Student: The target is an Immunity protein 63 domain-containing protein from Oscillospiraceae: MGVFLEELKILIDSGGILMDKKEKIKNLIIENTSFLKEVGYDNFIEKSDVWDYTLSYISSNRDHAIEFEVDYRDLDVFVLVTVLEDGKLPSGYYMNKGKQVRTHLEKLFESGKIMDEEWTRIIDIRKEQKDKNERKIIALMNEYSTILKKNINNIQKLCSNEE

The starting minibinder is: VTLEQAARQIRRLFRKFYDPVKYYGGDFDDDDDVQYIYEKFNGDVDELTELYDKVMAMNDKEVVDFMLKEFPKSFKKRLKELEEAQAQ

Predicted starting complex, target first:
């Protein structure tokens, strides 16, 4: 056992790469959201700073985005549906020029604008996952991906009707 | 720290307390800022929900001004921590 572990350690060290926690989380987000490219979101924009990572998938017709906002300080992730301004991400967070430009995904279900009783699994995960670690983000992203896949057509319909 | 960064921190804070207040009776994680807001309103779900809706309807300048007025000690501490983190 000790010889096998030492050989494994040598192999890992010869690979020469240790990913930091932020890069690991970023890759997790990208992997769990890549399906959006196949359902009408042909491009994404990344924004990083010390406490935040945001991955924004732009709709092919440039009228909205689906954004994944990672909180590196507290190890959490949120999903927003965003109205684009002239095909670009709006300034401001929730409100710009008197118009609501960002809405958390859960709000669409809570308000009844989109019907899917399983959306409350997101809330259950947040309550049950009190540890600030990757397992919370994995669980949230798996469920966000599931909810999005089931409801993406209804989300797109909602976004195109808001004009 | 930019105005946009400060406003984002406020909205993230309120986003984090919304689910526990609305759905789980104030069962928060260990975020002292979330607990402080909850206690300031005596855990009143209706008042906290109205506060959430009010904050989320504000623009960046309005929400920063609101937090500096209503929660100055906690908010200034959070902004100082962000500035220190950015300087590293």
């Amino acid at each position: 056992m000790g010889v096998f572990l030492e050989e494994l350690k040598i192999l890992i060290d010869s690979g020469g790469i240790l990913m930091d926690k932020k890069e690991k989380i970023k890759n997790l987000i990208i992997e769990n959201t890549s399906f959006l490219k196949e359902v009408g979101y042909d491009n994404f924009i990344e924004k990083s700073d010390v406490w935040d990572y945001t991955l924004s998938y732009i709709s092919s017709n440039r009228d909205h985005a689906i954004e994944f906002e990672v909180d590196y300080r507290d190890l959490d992730v949120f999903v927003l549906v965003t109205v684009l301004e002239d095909g670009k991400l709006p300034s401001g967070y929730y409100m710009n020029k008197g118009k609501q430009v960002r809405t958390h995904l859960e709000k669409l279900f809570e308000s009844g604008k989109i019907m899917d009783e399983e959306w409350t699994r997101i809330i259950d995960i947040r309550k049950e996952q009190k540890d600030k670690n990757e397992r919370k983000i994995i669980a949230l992203m798996n469920e966000y991906s599931t909810i999005l896949k089931k409801n993406i057509n209804n989300i797109q319909k909602l976004c195109s009707n808001e004009e | 720290v930019t105005l946009e960064q400060a406003a984002r921190q406020i909205r993230r804070l309120f986003r984090k307390f919304y689910d526990p207040v609305k759905y789980y009776g104030g069962d928060f994680d260990d975020d002292d800022d979330v607990q402080y807001i909850y206690e300031k309103f005596n855990g009143d779900v209706d008042e906290l929900t109205e506060l959430y809706d009010k904050v989320m309807a504000m623009n960046d300048k309005e929400v920063v001004d609101f937090m500096l007025k209503e929660f100055p000690k906690s908010f200034k501490k959070r902004l100082k921590e962000l500035e220190e983190a950015q300087a590293q």

Tutor: The structures and binding effects we discuss are all model predictions, not experimental findings.

Student: With the starting design as our template, what does D to G at position 29 do?

Tutor: Computed binding goes up, and this mutant becomes the template. D29, in a binder loop, only grazes target K132, and G29 has no steady target contact. Glycine may let the loop settle more comfortably, but the contacts don't explain the gain.

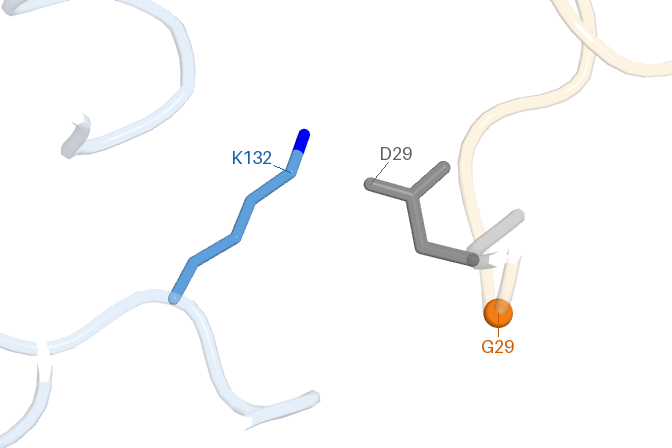
D to G at position 29 beside target K132, with the old side chain gray, the new one orange and target residues blue. Each close-up shows one of several predicted models, with close polar atoms joined by dashes; the description keeps to bonds found in a majority of the models.

Student: What about Q to E at position 9?

Tutor: It is predicted to be very damaging. Q9, in the binder's first helix, rests against target W51, whereas E9 forms a salt bridge with target R73. The pose shifts, and binder R12 leaves target D52 for D74, ending up near the like-charged R73. The new attraction seems to pull the helix out of a better arrangement.

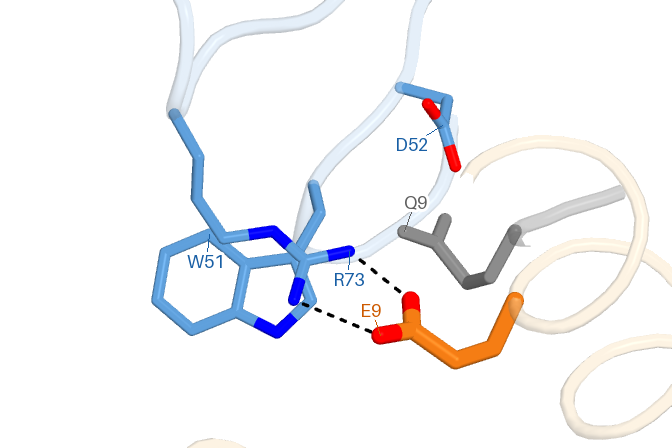
Q to E at position 9, with target W51, D52 and R73.

Student: And D to L at position 19?

Tutor: Computed binding goes down. D19, in the first helix, sits near the like-charged target E106, and L19 packs against target E106 and I123. That sounds helpful, but binder R15 loses its salt bridge to E106 and pairs with target E69. The aspartate may help organize this charged cluster.

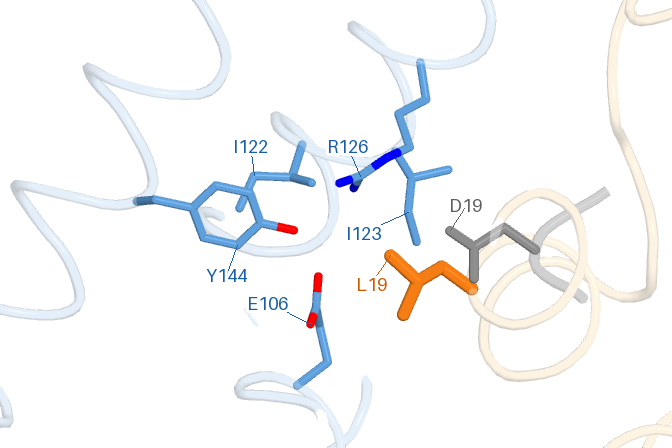
D to L at position 19, with target E106, I123 and R126.

Student: How does K to N at position 22 fare?

Tutor: The prediction is that it is damaging. Binder K22 lies against target E110 and forms a salt bridge with it. Asparagine is shorter and uncharged and keeps no steady contact, which probably accounts for the loss.

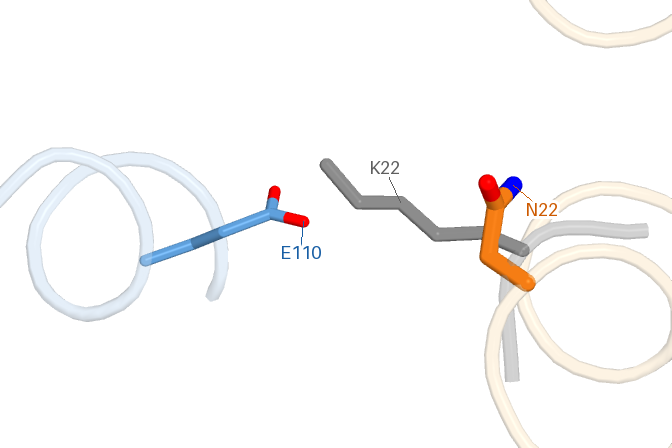
K to N at position 22, with target E110.

Student: Suppose we combine F to L at position 17 with Y to F at position 24.

Tutor: The pair is predicted to be advantageous and gives us a new template. Neither residue at binder position 17 touches the target steadily. In the loop, Y24 packs against target I123 and K127 and hydrogen-bonds to the I123 backbone. F24 gives up that bond but adds packing against target R126. A plain ring may suit the greasy stems of these side chains, though we can't credit either change alone.

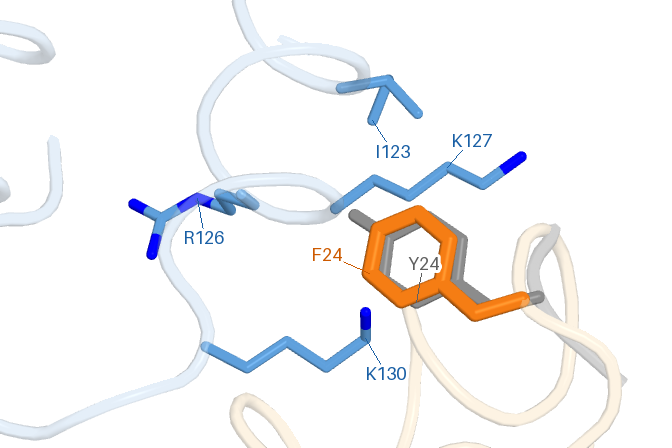
Y to F at position 24, with target I123, R126 and K127.

Student: What does Q to E at position 9 do on this template?

Tutor: Computed binding goes down sharply. E9 again trades target W51 for R73, and binder R12 again loses target D52. The hydrogen bond from binder Q5 to target D49 also disappears, as does the salt bridge from binder R15 to target E106.

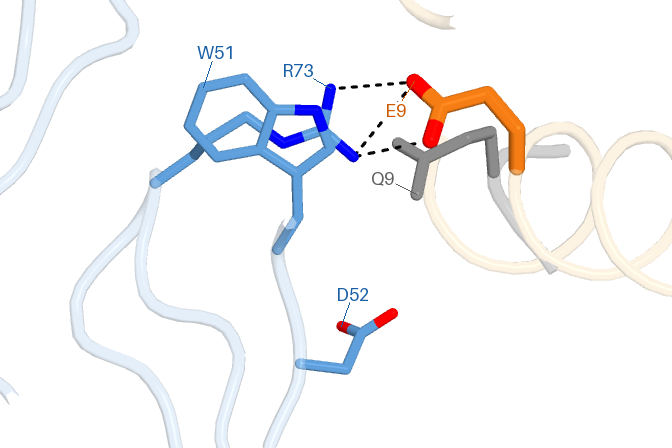
Q to E at position 9, with target W51, D52 and R73.

Student: And Q to E at position 9 together with D to E at position 32?

Tutor: This mutant is predicted to be very damaging. Binder loop position 32 has no steady contact with either side chain. E9 pairs with target R73, the pose moves, and binder R12 is parted from target D52, much as with E9 alone.

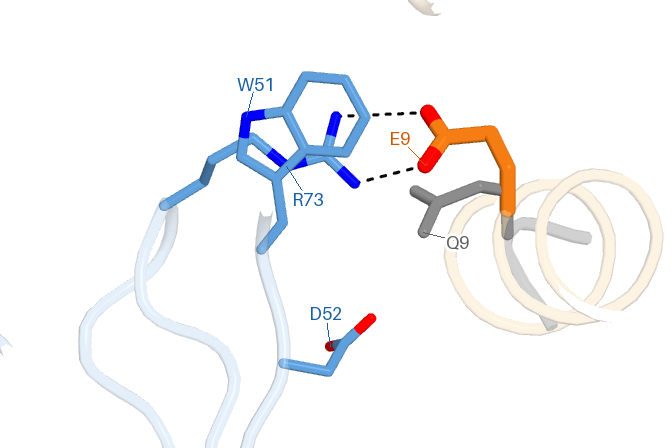
Q to E at position 9, with target W51, D52 and R73.

Student: What about D to L at position 19 on the current template?

Tutor: There is a large drop in computed binding. Here binder D19 forms a salt bridge with target R126, which leucine cannot do, and L19 lies against target E106 instead. Binder F24 also comes away from R126, and binder Y23 loses its hydrogen bond to target E110, so the disturbance appears to spread.

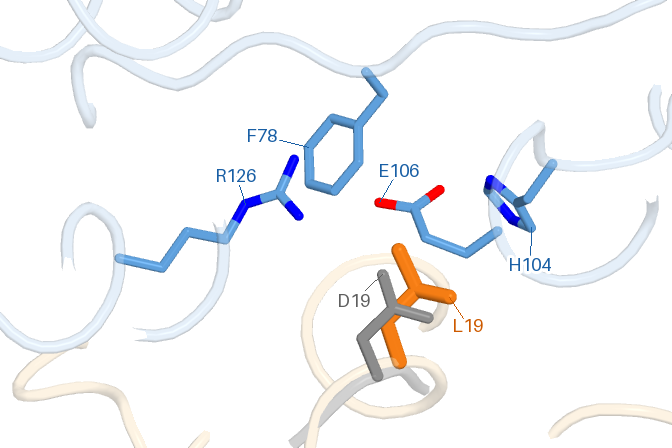
D to L at position 19, with the old binder laid onto the new pose, beside target H104, E106 and R126.

Student: Take Q to E at position 9 with I to V at position 10.

Tutor: Computed binding falls a long way. Neither I10 nor V10 in the binder has a steady target contact. E9 turns to target R73, the pose shifts, and target W51 loses its packing with both binder positions 9 and 81. The recurring pattern suggests that a salt bridge here isn't worth the rearrangement.

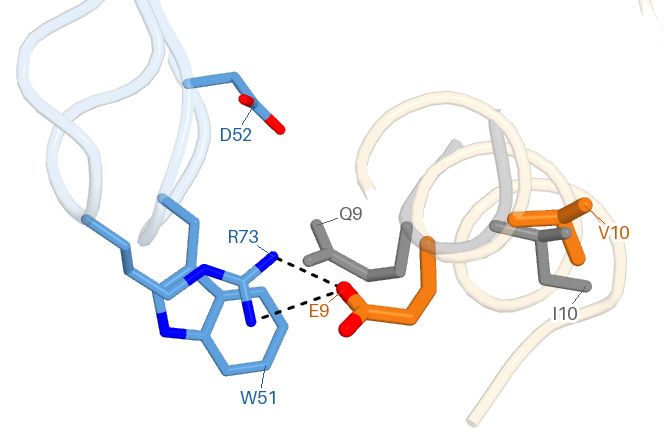
Q to E at position 9 and I to V at position 10, with target W51, D52 and R73.

Student: How about D to L at position 19 with K to E at position 76?

Tutor: Together they are predicted to be strongly damaging. Position 76, in the binder's fifth helix, has no steady contact before or after. L19 packs against target R126 but cannot pair with its charge, and binder R15 switches from target E106 to E69.

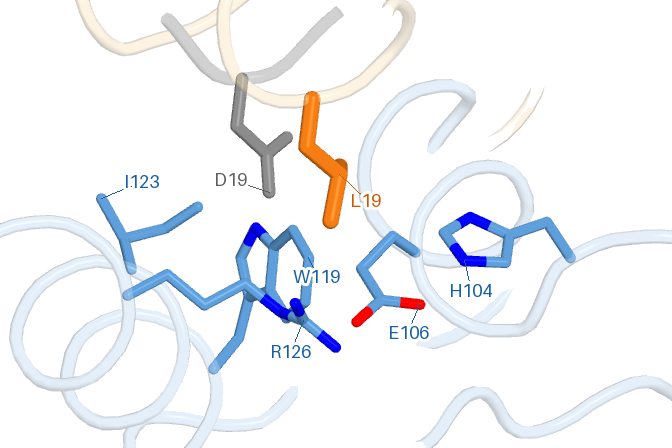
D to L at position 19, with target E106, I123 and R126.

Student: And D to L at position 19 with N to S at position 59?

Tutor: Computed binding goes down steeply. Binder loop position 59 makes no steady contact either way. L19 nestles against target E106, W119 and I123, but the R126 salt bridge is gone, along with binder Y23's hydrogen bond to target E110. Wherever leucine settles, its packing seems a poor substitute for aspartate's charge.

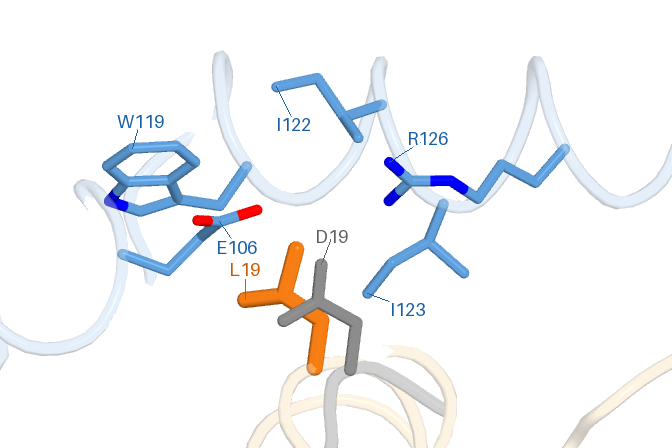
D to L at position 19, with the old binder laid onto the new pose, beside target E106, W119, I123 and R126.

Student: What happens with D to I at position 33 and Q to R at position 86?

Tutor: The combination is predicted to be highly damaging. In the binder loop, D33 forms a salt bridge with target R73, while I33 has no steady contact. In the fifth helix, R86 keeps Q86's packing on target V50 and pairs with target D49, but binder R8 loses D49. So R86 may merely take over another residue's partner. Either change could be responsible.

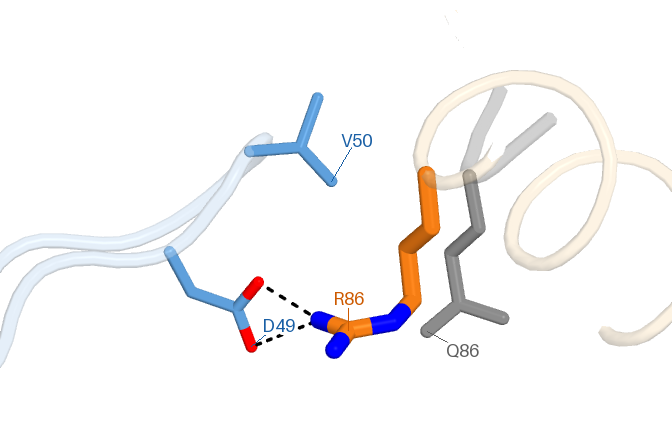
Q to R at position 86, with target D49 and V50.

Student: What of R to E at position 15 with A to F at position 85?

Tutor: Computed binding is far lower, and the mutant can't be placed reliably on the target, so its contacts are unknown. In the template, binder R15 lies against target F78 and H104 and pairs with E106, while binder A85 touches target V50 and W51. Glutamate could repel E106, and phenylalanine could be too bulky, but both ideas are guesses.

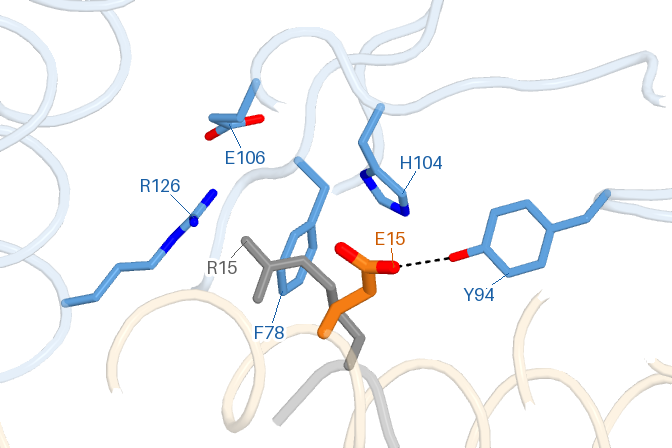
R to E at position 15, with target F78, H104 and E106.

Student: Consider Y to A at position 52 with E to R at position 81.

Tutor: The predicted effect is severely damaging. Y52, in the binder's third helix, only brushes target Y94, H104 and K107, and A52 has no steady contact. R81 keeps E81's packing against target W51 but loses the salt bridge to target R73. The pose shifts, and binder R15 leaves target E106. The charge reversal may matter, as may the loss of a large ring that supports the binder's fold.

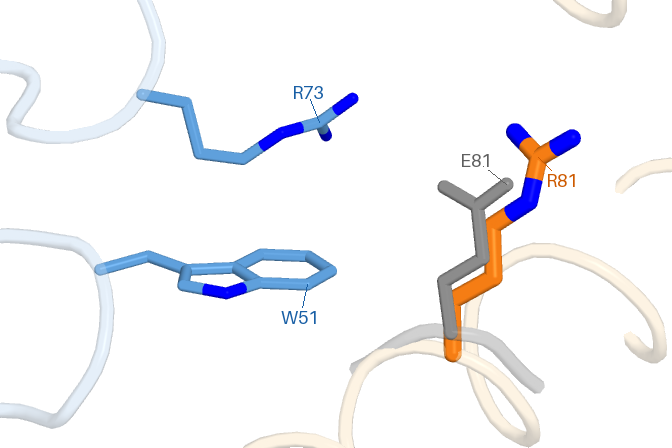
E to R at position 81, with target W51 and R73.

Student: And R to V at position 12 with L to H at position 82?

Tutor: Computed binding goes down a great deal. Binder R12 forms salt bridges with target D52 and D71, whereas the short, neutral V12 scarcely reaches D71. Binder H82 keeps L82's contact with target W51, adds V50 and hydrogen-bonds to target D49, which binder R8 loses. Leaving the acidic patch without its arginine is the likelier cause, though neither change appears alone.

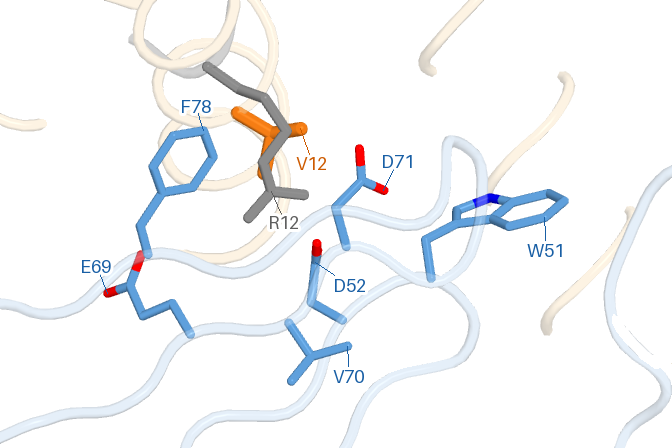
R to V at position 12, with target D52, E69 and D71.

Student: What about F to Y at position 24 with F to D at position 28?

Tutor: That pair is predicted to be very damaging. Binder Y24 still packs against target R126 and K127 and hydrogen-bonds to the K127 backbone, but lacks F24's contact with target I123. Binder F28 only skims target K130, and D28 has no steady contact. Another charge in this acidic binder loop may unsettle it, but the two effects can't be separated.

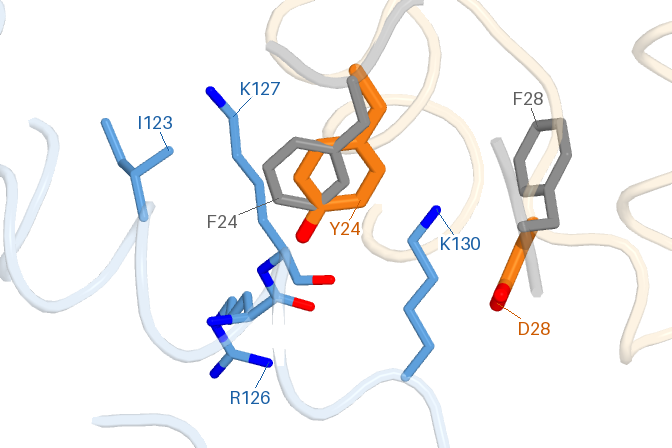
F to Y at position 24 and F to D at position 28, with target I123, R126, K127 and K130.

Student: Which design comes out best overall?

Tutor: It is the template carrying D to G at position 29, F to L at position 17 and Y to F at position 24. Its computed binding is far above the starting design's, and its interface is confidently predicted.

The final sequence is: VTLEQAARQIRRLFRKLYDPVKYFGGDFGDDDDVQYIYEKFNGDVDELTELYDKVMAMNDKEVVDFMLKEFPKSFKKRLKELEEAQAQ

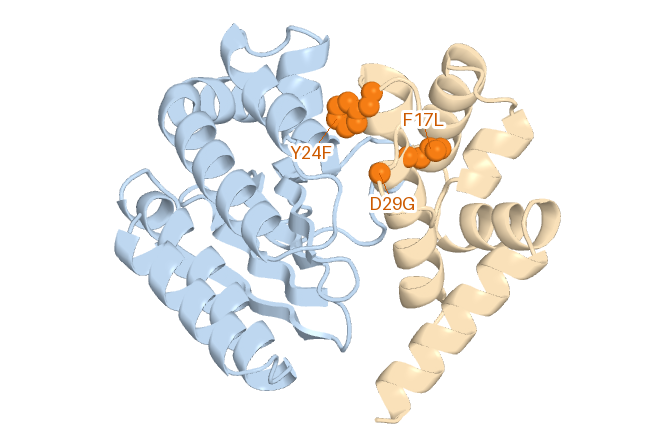
The whole final complex, with the target pale blue, the binder pale orange and side chains that differ from the start as orange spheres.

Student: So what does this target want from a binder?

Tutor: The predictions favor a first helix that matches the target's charges. Binder R8 and R12 meet the acidic patch of target D49, D52 and D71, and binder K16 meets target D74. Further along, binder R15 pairs with target E106, binder D19 with target R126, and binder K22 with target E110, which also takes hydrogen bonds from binder Y18 and Y23.

They also favor packing at both ends: neutral Q9, with binder L82 and A85, against target W51, and binder F24 against target I123, R126 and K127. Target R73 is served by the acidic binder residues D33 and E81, and the binder loop does well with glycine at 29.

The clearest things to avoid are glutamate at binder position 9, leucine at 19 and asparagine at 22. Removing or reversing the charges at 12, 15, 33 and 81 also looks unfavorable, although that evidence comes only from paired changes.